The binder, an antibody Fv, covers a mostly helical surface of a Streptomyces acyl carrier protein, along with adjoining loop residues. All structures and outcomes here come from prediction rather than measurement, and real binding may differ.

Target: MSEHSESYDTVVSVLVGKFQFVRDDLSPEVTVEEVGLDSLGRAEFALCLRQETGVAQDEDGLTGESTLADVARALAS

Starting design: VH: QVQLQESGPGLVAPSQSLSITCTVSGFSLTSYAVNWVRQPPGKGLEWLGMIFFPGQTEYNSALKSRLSISKDNSKSQVFLKMNSLHTDDTARYYCARQQFLALAYWGQGTTVTVSS VL: DIVLTQSPASLSASVGETVTITCRASGNINDFLAWYQQKQGKSPQLLVYYASNLYDGVPSRFSGSGSGTQYSLKINSLQPDDFGSYYCQHSLGGSTFGGGTKLEIK

A model of the two together, with the target as the first chain:
């Protein structure tokens, strides 16, 4: 739980800080598409995560169907 | 609470190498990138480079051939090495933790003088 | 490499005045722009991140704005504690600082 917590906090911080999503609307089980990121928004989100963490999201790691937990897990691996 | 502290040699001769250690606490180097920034006396800030949490590095392109950044996660230390020093490398050297694509936490900096 | 041109290089102003410092990027930096304050002899302190988000604890009289290649830091109602140097920084594909703006009391 705690190791995913740090990566998840980074995911949430980017979504709140860069994309101005509301923190209370975000949870580990929400998908990237449900948050409101289209394909362009997903590309920008991936760029932010890469610039913050140095971990590139692969094609399977950041799709519209990816949950925020999935994205965080990919950063932790 | 997040802290960073730089430790360096103080005085170094030209053509020698500079080694500075950034010791961190209150966070894990497996979760956050650390940046190096310097400031010559009376001048502005110059970004030197960074190390991401998995170990990848990026460098200021003008200085890349002389810089090396590495870390030891288990000791909570980040290392800056700069080769082939010139007197123009005299500066205060900072390490800083990245957050929000910005440098939210800074060390106090350590002064390095490059002089014969 | 993206170059940040910060202006003015120095600025004199009185307590109570409003000042604006600008930072122009040589290419689009997608709001990956931060502002810092540095007082004499101290480490820089983050003021603004992602171009317009105020860092925790920074007084609301500071604000960042802009997009693309043009960014500004505005300081309303200057206080004595606001005098010092200000820097912009981008974080797209590496990083660069602007040349700085020295804000002095008039």
């Amino acid at each position: 739980m705690s190791e995913h917590s740090e990566s998840y906090d980074t995911v949430v911080s980017v979504l709140v800080g860069k994309f101005q999503f509301v923190r209370d609307d975000l949870s580990p089980e929400v998908t990237v598409e449900e948050v409101g990121l289209d394909s362009l928004g997903r590309a920008e989100f991936a760029l932010c995560l890469r610039q913050e963490t140095g971990v590139a999201q692969d094609e399977d790691g950041l799709t519209g169907e990816s949950t925020l937990a999935d994205v965080a897990r990919a950063l932790a691996s | 609470q997040v802290q960073l502290q730089e430790s360096g040699p103080g005085l170094v001769a030209p053509s020698q190498s500079l080694s500075i250690t950034c010791t961190v606490s209150g966070f894990s180097l497996t979760s956050y990138a650390v940046n190096w920034v310097r400031q010559p006396p009376g001048k502005g800030l110059e970004w030197l480079g960074m190390i991401f949490f998995p170990g990848q590095t990026e460098y200021n392109s003008a200085l890349k051939s002389r810089l090396s950044i590495s870390k030891d996660n288990s000791k909570s230390q980040v290392f800056l090495k700069m080769n082939s020093l010139h007197t123009d490398d005299t500066a205060r050297y900072y390490c800083a933790r990245q957050q929000f694509l910005a440098l939210a936490y800074w060390g106090q900096g350590t002064t390095v003088t490059v002089s014969s | 490499d993206i170059v940040l041109t910060q202006s003015p290089a120095s600025l004199s102003a009185s307590v109570g005045e409003t000042v604006t410092i600008t930072c122009r990027a040589s290419g689009n930096i997608n709001d990956f722009l931060a502002w810092y304050q540095q007082k004499q002899g101290k480490s820089p302190q983050l003021l603004v991140y992602y171009a317009s988000n105020l860092y925790d604890g920074v007084p609301s009289r500071f604000s960042g704005s802009g997009s693309g290649t043009q960014y500004s830091l505005k300081i309303n109602s200057l206080q004595p504690d606001d005098f010092g140097s200000y820097y912009c920084q981008h974080s797209l594909g590496g990083s660069t600082f602007g040349g700085g703006t020295k804000l002095e009391i008039k």

Numbering is sequential along each chain. Binder residues are marked heavy or light; all others are the target's. Each variant is built on and compared with the incumbent, the best design so far.

## Variant 1

Heavy Gln99, in CDR-H3, grazes Glu52. What does Q99K do to predicted binding?

It weakens it greatly. No reliable pose emerges, so there are no contacts to explain why.

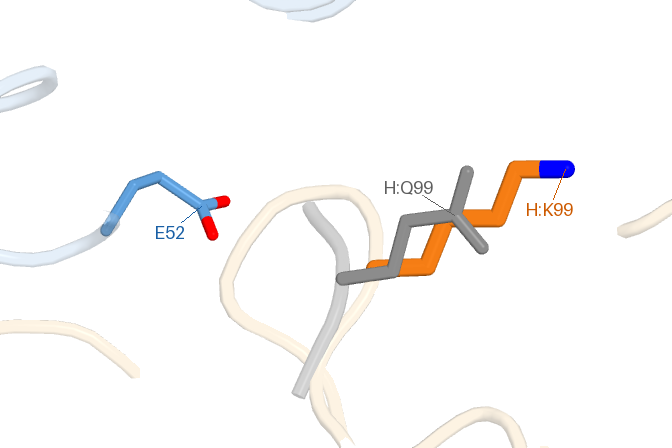
Heavy Q99K near Glu52, overlaid on the incumbent's pose, with the old side chain gray, the new orange and the target blue. In every panel, a dashed line is a polar contact in that particular model; the description keeps to bonds found in a majority of the models.

## Variant 2

Light Gly93, in CDR-L3, hydrogen-bonds to Gln51 through its backbone. Does G93L help or harm modelled binding?

Neither, really. Leucine only brushes Gln51, suggesting that the bond is dispensable.

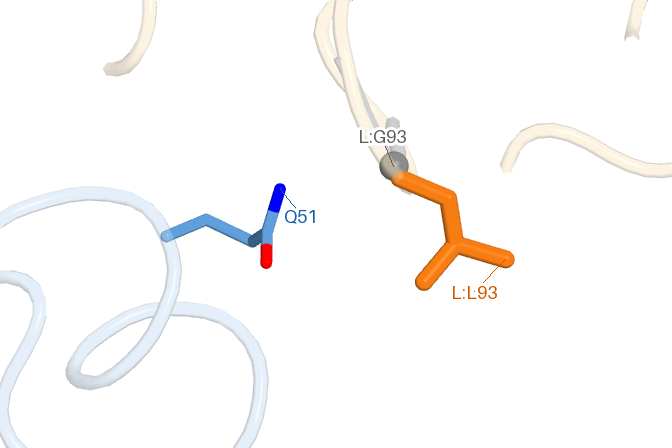
Light G93L beside Gln51.

## Variant 3

Heavy Phe53, in CDR-H2, rests against Thr53 and Val55. How does F53Y affect the predicted bound state?

It stabilises it, and the mutation is kept. Tyrosine retains both contacts and hydrogen-bonds to the Leu75 backbone. Its hydroxyl may give this bulky ring a better fit.

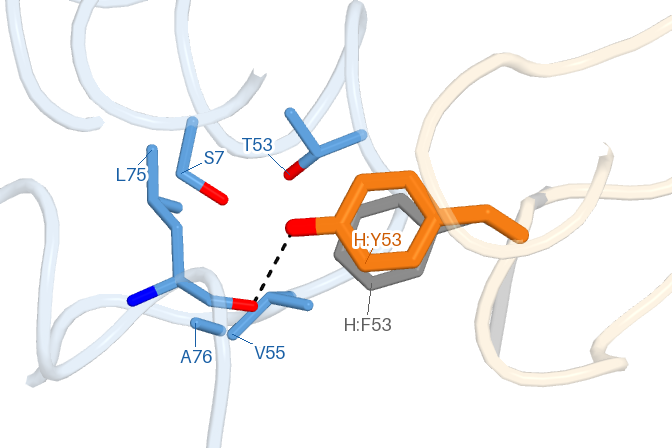
Heavy F53Y with Thr53, Val55 and Leu75.

## Variant 4

Light Leu92, in CDR-L3, lightly touches Leu47 and Gln51. What does L92E do to computed binding?

It weakens it. Glutamate lies against Gln51 but leaves Leu47, a hydrophobic neighbour that probably suits a charge poorly.

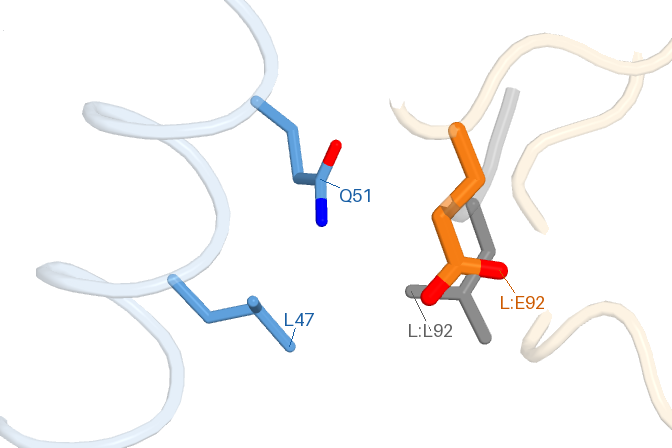
Light L92E with Leu47 and Gln51.

## Variant 5

Light Phe32, in CDR-L1, covers Leu47 and Cys48. Is F32D expected to help or harm binding?

Neither, so phenylalanine stays. Aspartate forms a salt bridge with Lys18, and light Leu92 settles against Gln51. These gains may offset the lost hydrophobic packing.

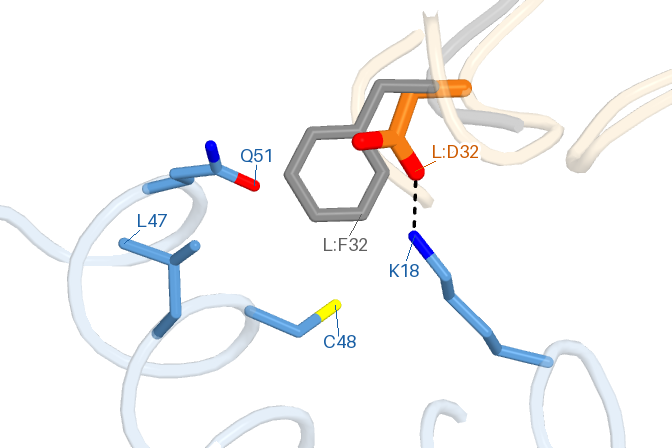
Light F32D with Lys18, Leu47 and Cys48.

## Variant 6

Heavy Ser31 touches and hydrogen-bonds to Glu6, light Tyr50 rests on Gly17 and Lys18, and light Leu92 grazes Leu47 and Gln51. How do heavy S31A, light Y50W and light L92E together affect the modelled complex?

They destabilise it. Alanine keeps the Glu6 contact without the bond, tryptophan additionally reaches Val14 and Cys48, and glutamate meets Gln51. Light Asn53 loses its packing against Gly17. L92E, unfavourable alone, is the likeliest culprit.

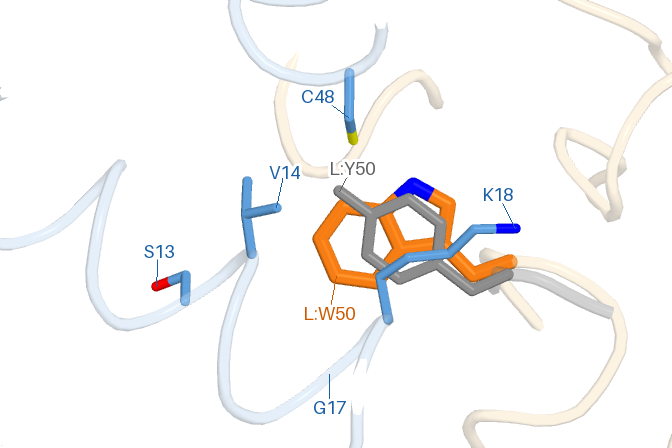
Light Y50W with Val14, Gly17, Lys18 and Cys48.

## Variant 7

Heavy Tyr32 contacts Glu6, heavy Phe52 spans Glu52 to Gly54, and light Phe32 covers Leu47 and Cys48. What do heavy Y32L, heavy F52P and light F32I do to predicted binding?

They weaken it severely, leaving no dependable pose. Losing three aromatic rings may strip away too much packing, but no single mutation can be blamed.

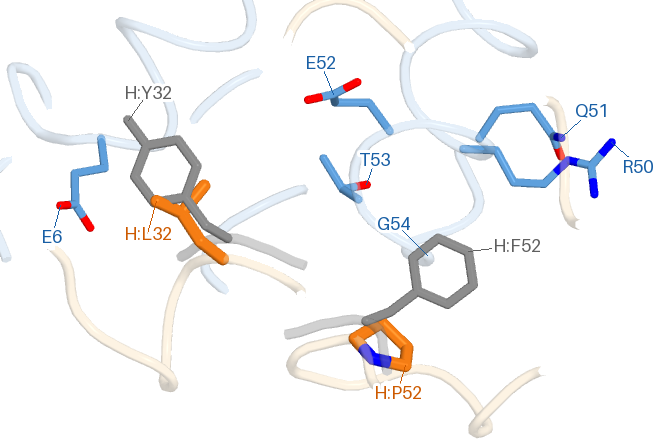
Heavy F52P and Y32L, overlaid on the incumbent's pose, with Glu6 and Arg50 through Gly54.

## Variant 8

Heavy Thr30 has no consistent contact, heavy Gln99 grazes Glu52, and light Tyr50 rests on Gly17 and Lys18. Do heavy T30N, heavy Q99K and light Y50W help or harm computed binding?

They help, and all three are kept. Heavy Asn30 remains unengaged, heavy Lys99 forms a salt bridge with Asp9, and light Trp50 extends to Ser13 and Val14. Heavy Phe52 and light Leu92 gain packing on Gln51, and heavy Gln98 shifts its Glu52 bond from backbone to side chain. Heavy Ser31 loses packing on Glu6, and light Phe32 on Leu47.

The larger ring plausibly covers the helix better, but credit cannot be assigned. Q99K fares badly alone, so context apparently matters.

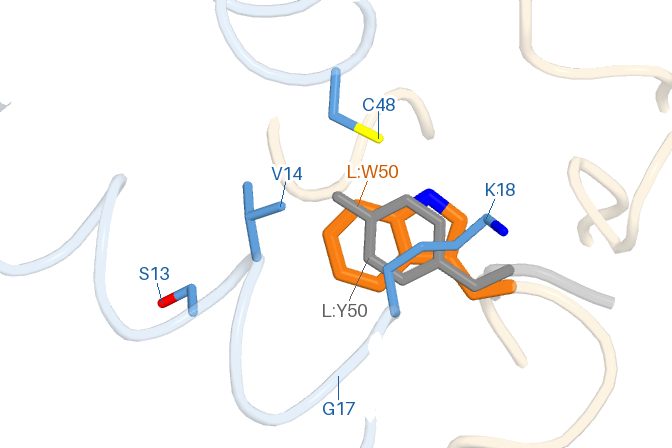
Light Y50W with Ser13, Val14, Gly17 and Lys18.

## Variant 9

Heavy Tyr53 contacts Thr53 and Val55 and bonds to the Leu75 backbone. How does Y53G affect the predicted bound state?

It stabilises it, and glycine is carried forward. Only a faint touch on Thr53 remains, and the salt bridge from heavy Lys99 to Asp9 disappears. Contacts do not explain this gain; perhaps glycine lets the loop relax.

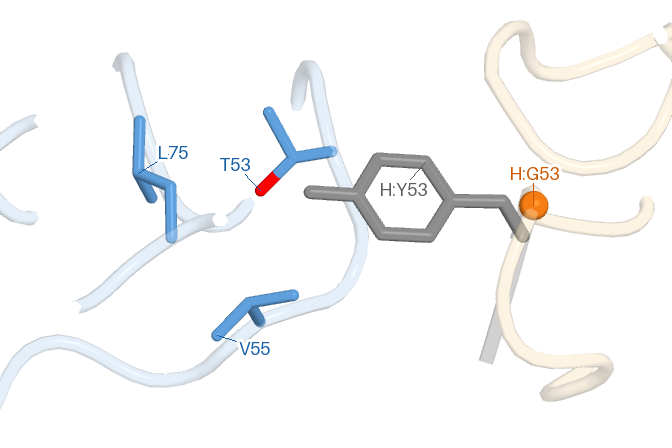
Heavy Y53G with Thr53, Val55 and Leu75.

## Variant 10

Heavy Ser31, in CDR-H1, hydrogen-bonds to Glu6. What does S31A do to modelled binding?

Nothing notable. Alanine lacks the hydroxyl and just skims Glu6, so the bond seems to contribute little.

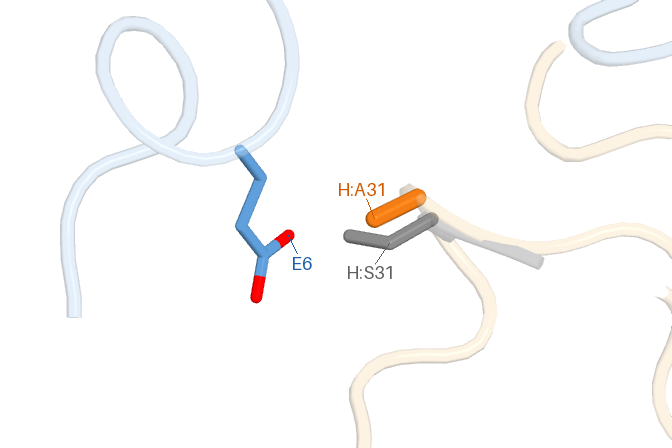
Heavy S31A beside Glu6.

## Variant 11

Light Leu92 now sits firmly against Leu47 and Gln51. Does L92E help or harm predicted binding in this setting?

It harms it. Glutamate hydrogen-bonds to Gln51 but abandons Leu47. Heavy Phe52 loses Gln51, and heavy Gln98 its bond to Glu52. New bonds from heavy Ser28 to Glu3 and Glu6 apparently cannot repay these losses.

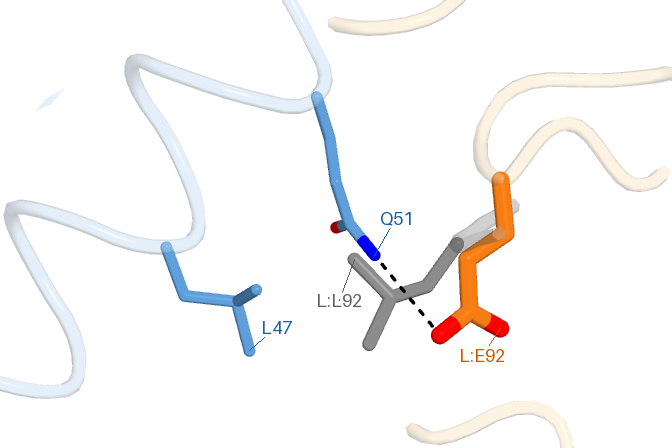
Light L92E with Leu47 and Gln51.

## Variant 12

Heavy Ser31 bonds to Glu6, light Leu92 contacts Leu47 and Gln51, and light Gly93 brushes Gln51. How do heavy S31A, light L92E and light G93L affect the computed complex?

They destabilise it greatly. All three new residues make only glancing contact, although heavy Asn30, Pro54 and Lys99 engage Glu3, Val55 and Asp9 respectively. Two separately tolerated mutations may compound the cost of L92E.

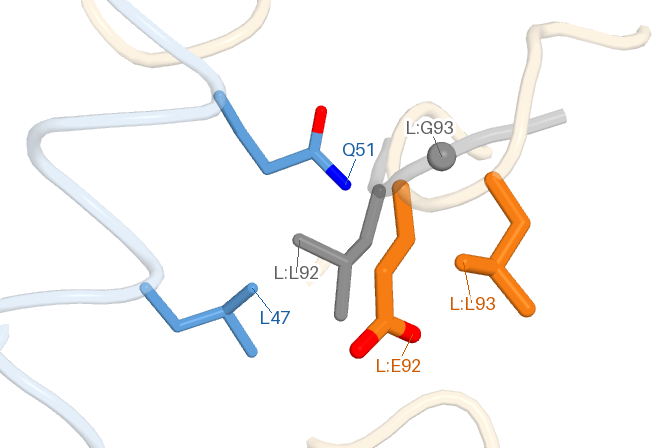
Light L92E and G93L with Leu47 and Gln51.

## Variant 13

Light Asn30, in CDR-L1, hydrogen-bonds to Lys18 through its backbone. What does N30D do to predicted binding?

Binding is expected to hold steady. Aspartate keeps the same bond, presumably because it does not involve the side chain.

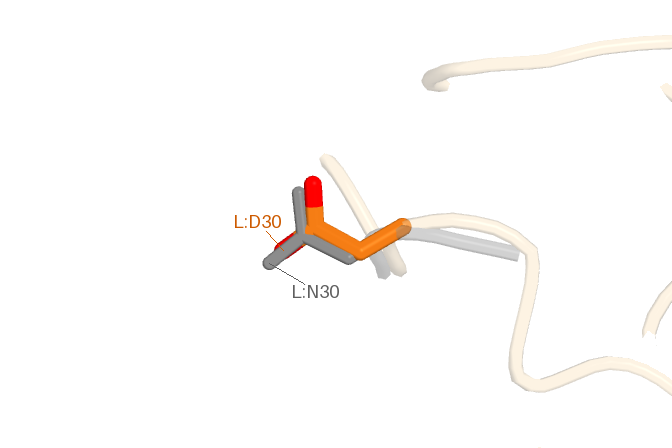
Light N30D, with no target residue near enough to draw.

## Variant 14

Light Asn53, in CDR-L2, nestles against Gly17 and hydrogen-bonds to its backbone. Does N53F help or harm modelled binding?

It harms it badly. Phenylalanine covers Gly17, Lys18 and Gln20 but cannot make that bond. Light Asn30, Trp50 and Leu92 lose their respective holds on Lys18, Ser13 and Leu47, while heavy Ser28 and Asn30 reach Glu6 and Glu3. The bulky ring may push the light chain out of position.

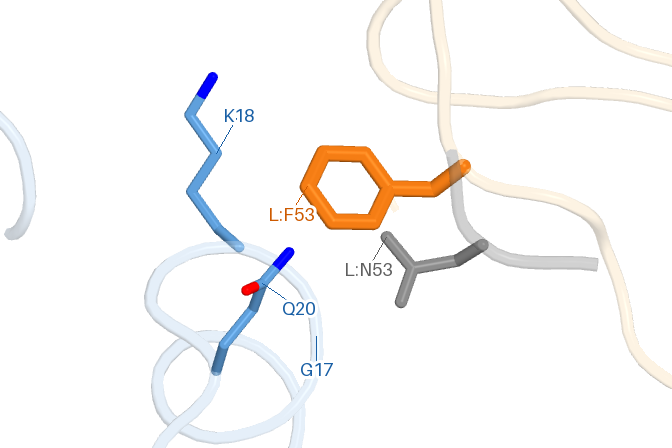
Light N53F with Gly17, Lys18 and Gln20.

## Variant 15

Heavy Gln56, in CDR-H2, hydrogen-bonds to the Gly54 backbone. How does Q56L affect the predicted bound state?

It leaves it essentially unaltered. Leucine merely brushes Arg50 and Gly54, suggesting another expendable bond.

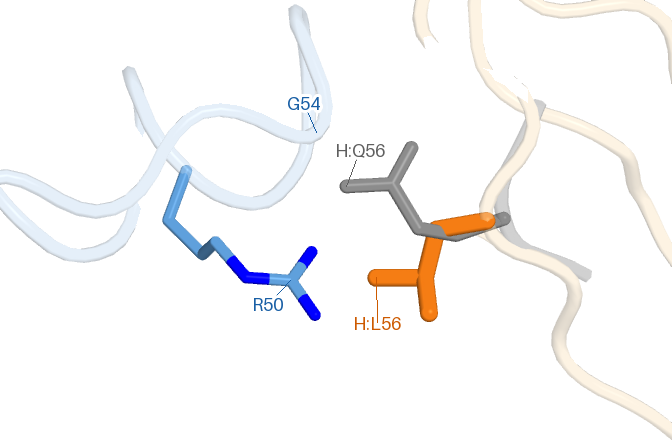
Heavy Q56L with Arg50 and Gly54.

## Variant 16

Light Leu92 lies against Leu47 and Gln51. What does L92R do to computed binding?

It weakens it sharply. Arginine trades that packing for a salt bridge with Glu44. Light Asn30 also bonds to Glu44, heavy Gln98 to the Glu52 backbone, and light Trp50 reaches Cys48. Despite these additions, either charge seems a poor substitute for leucine's hydrophobic fit.

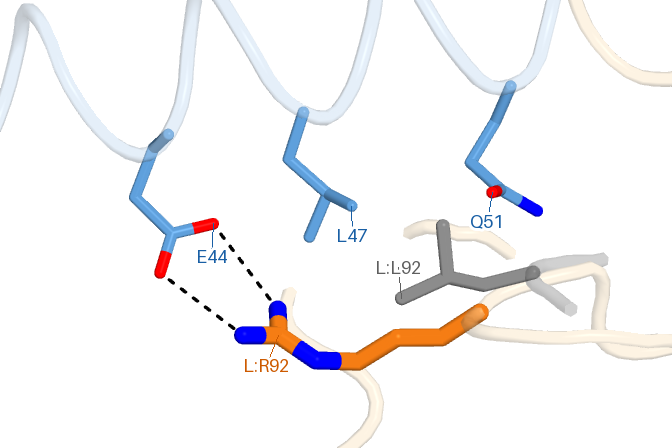
Light L92R with Glu44, Leu47 and Gln51.

## Variant 17

Heavy Phe52 spans Gln51 to Gly54, light Leu92 contacts Leu47 and Gln51, and light Gly93 grazes Gln51. Do heavy F52Y, light L92W and light G93S help or harm predicted binding?

They harm it greatly. Tyrosine retains only Thr53 and Gly54, tryptophan touches Leu47 and bonds through its backbone to Gln51, and serine makes no lasting contact. Heavy Gln98 loses its Gln51 backbone bond, while heavy Ser28 gains Glu3 and Glu6. Crowding around Gln51 is plausible, though no mutation is isolated.

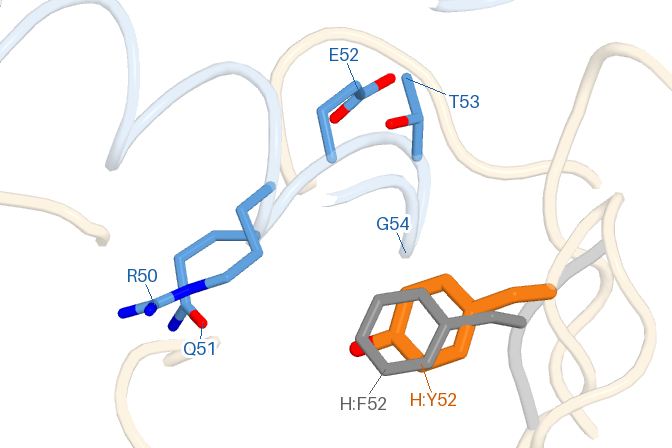
Heavy F52Y with Arg50 through Gly54.

## What this target wants

The best design is variant 9, carrying heavy T30N, F53G and Q99K and light Y50W. It has a confidently modelled interface and is predicted to bind far better than the start.

Final design: VH: QVQLQESGPGLVAPSQSLSITCTVSGFSLNSYAVNWVRQPPGKGLEWLGMIFGPGQTEYNSALKSRLSISKDNSKSQVFLKMNSLHTDDTARYYCARQKFLALAYWGQGTTVTVSS VL: DIVLTQSPASLSASVGETVTITCRASGNINDFLAWYQQKQGKSPQLLVYWASNLYDGVPSRFSGSGSGTQYSLKINSLQPDDFGSYYCQHSLGGSTFGGGTKLEIK

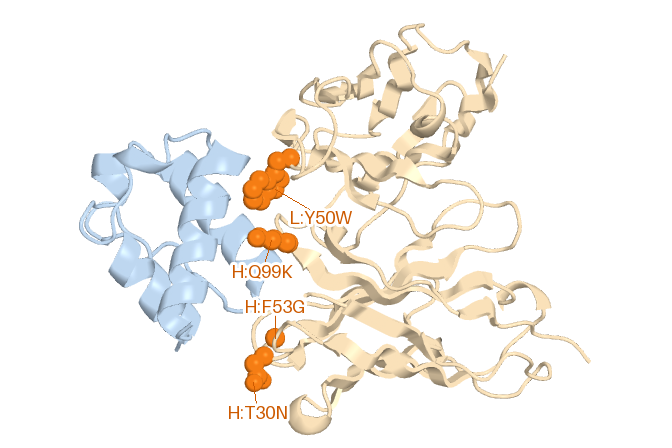
The final complex, with the target pale blue, the binder pale orange and side chains that differ from the start as orange spheres.

The predictions favor covering two patches. Around Leu47 to Gly54, they favor hydrophobic leucine at light 92 and retain the ring of heavy Phe52. Heavy Gln98 and the backbones of heavy Phe100 and Leu101 hydrogen-bond to Glu52, though these three residues are never varied. Along Ser13 to Lys18, they favor a small hydrogen-bonding residue at light 53 and a broad aromatic at light 50, although tryptophan is tested only in combination.

Heavy 53 does best as glycine in the final setting. Heavy 31 and 56 and light 30, 32 and 93 each tolerate the single substitution tried. The predictions argue against charge at light 92, a bulky ring at light 53, removing several aromatics at once, and assuming that extra contacts mean tighter binding.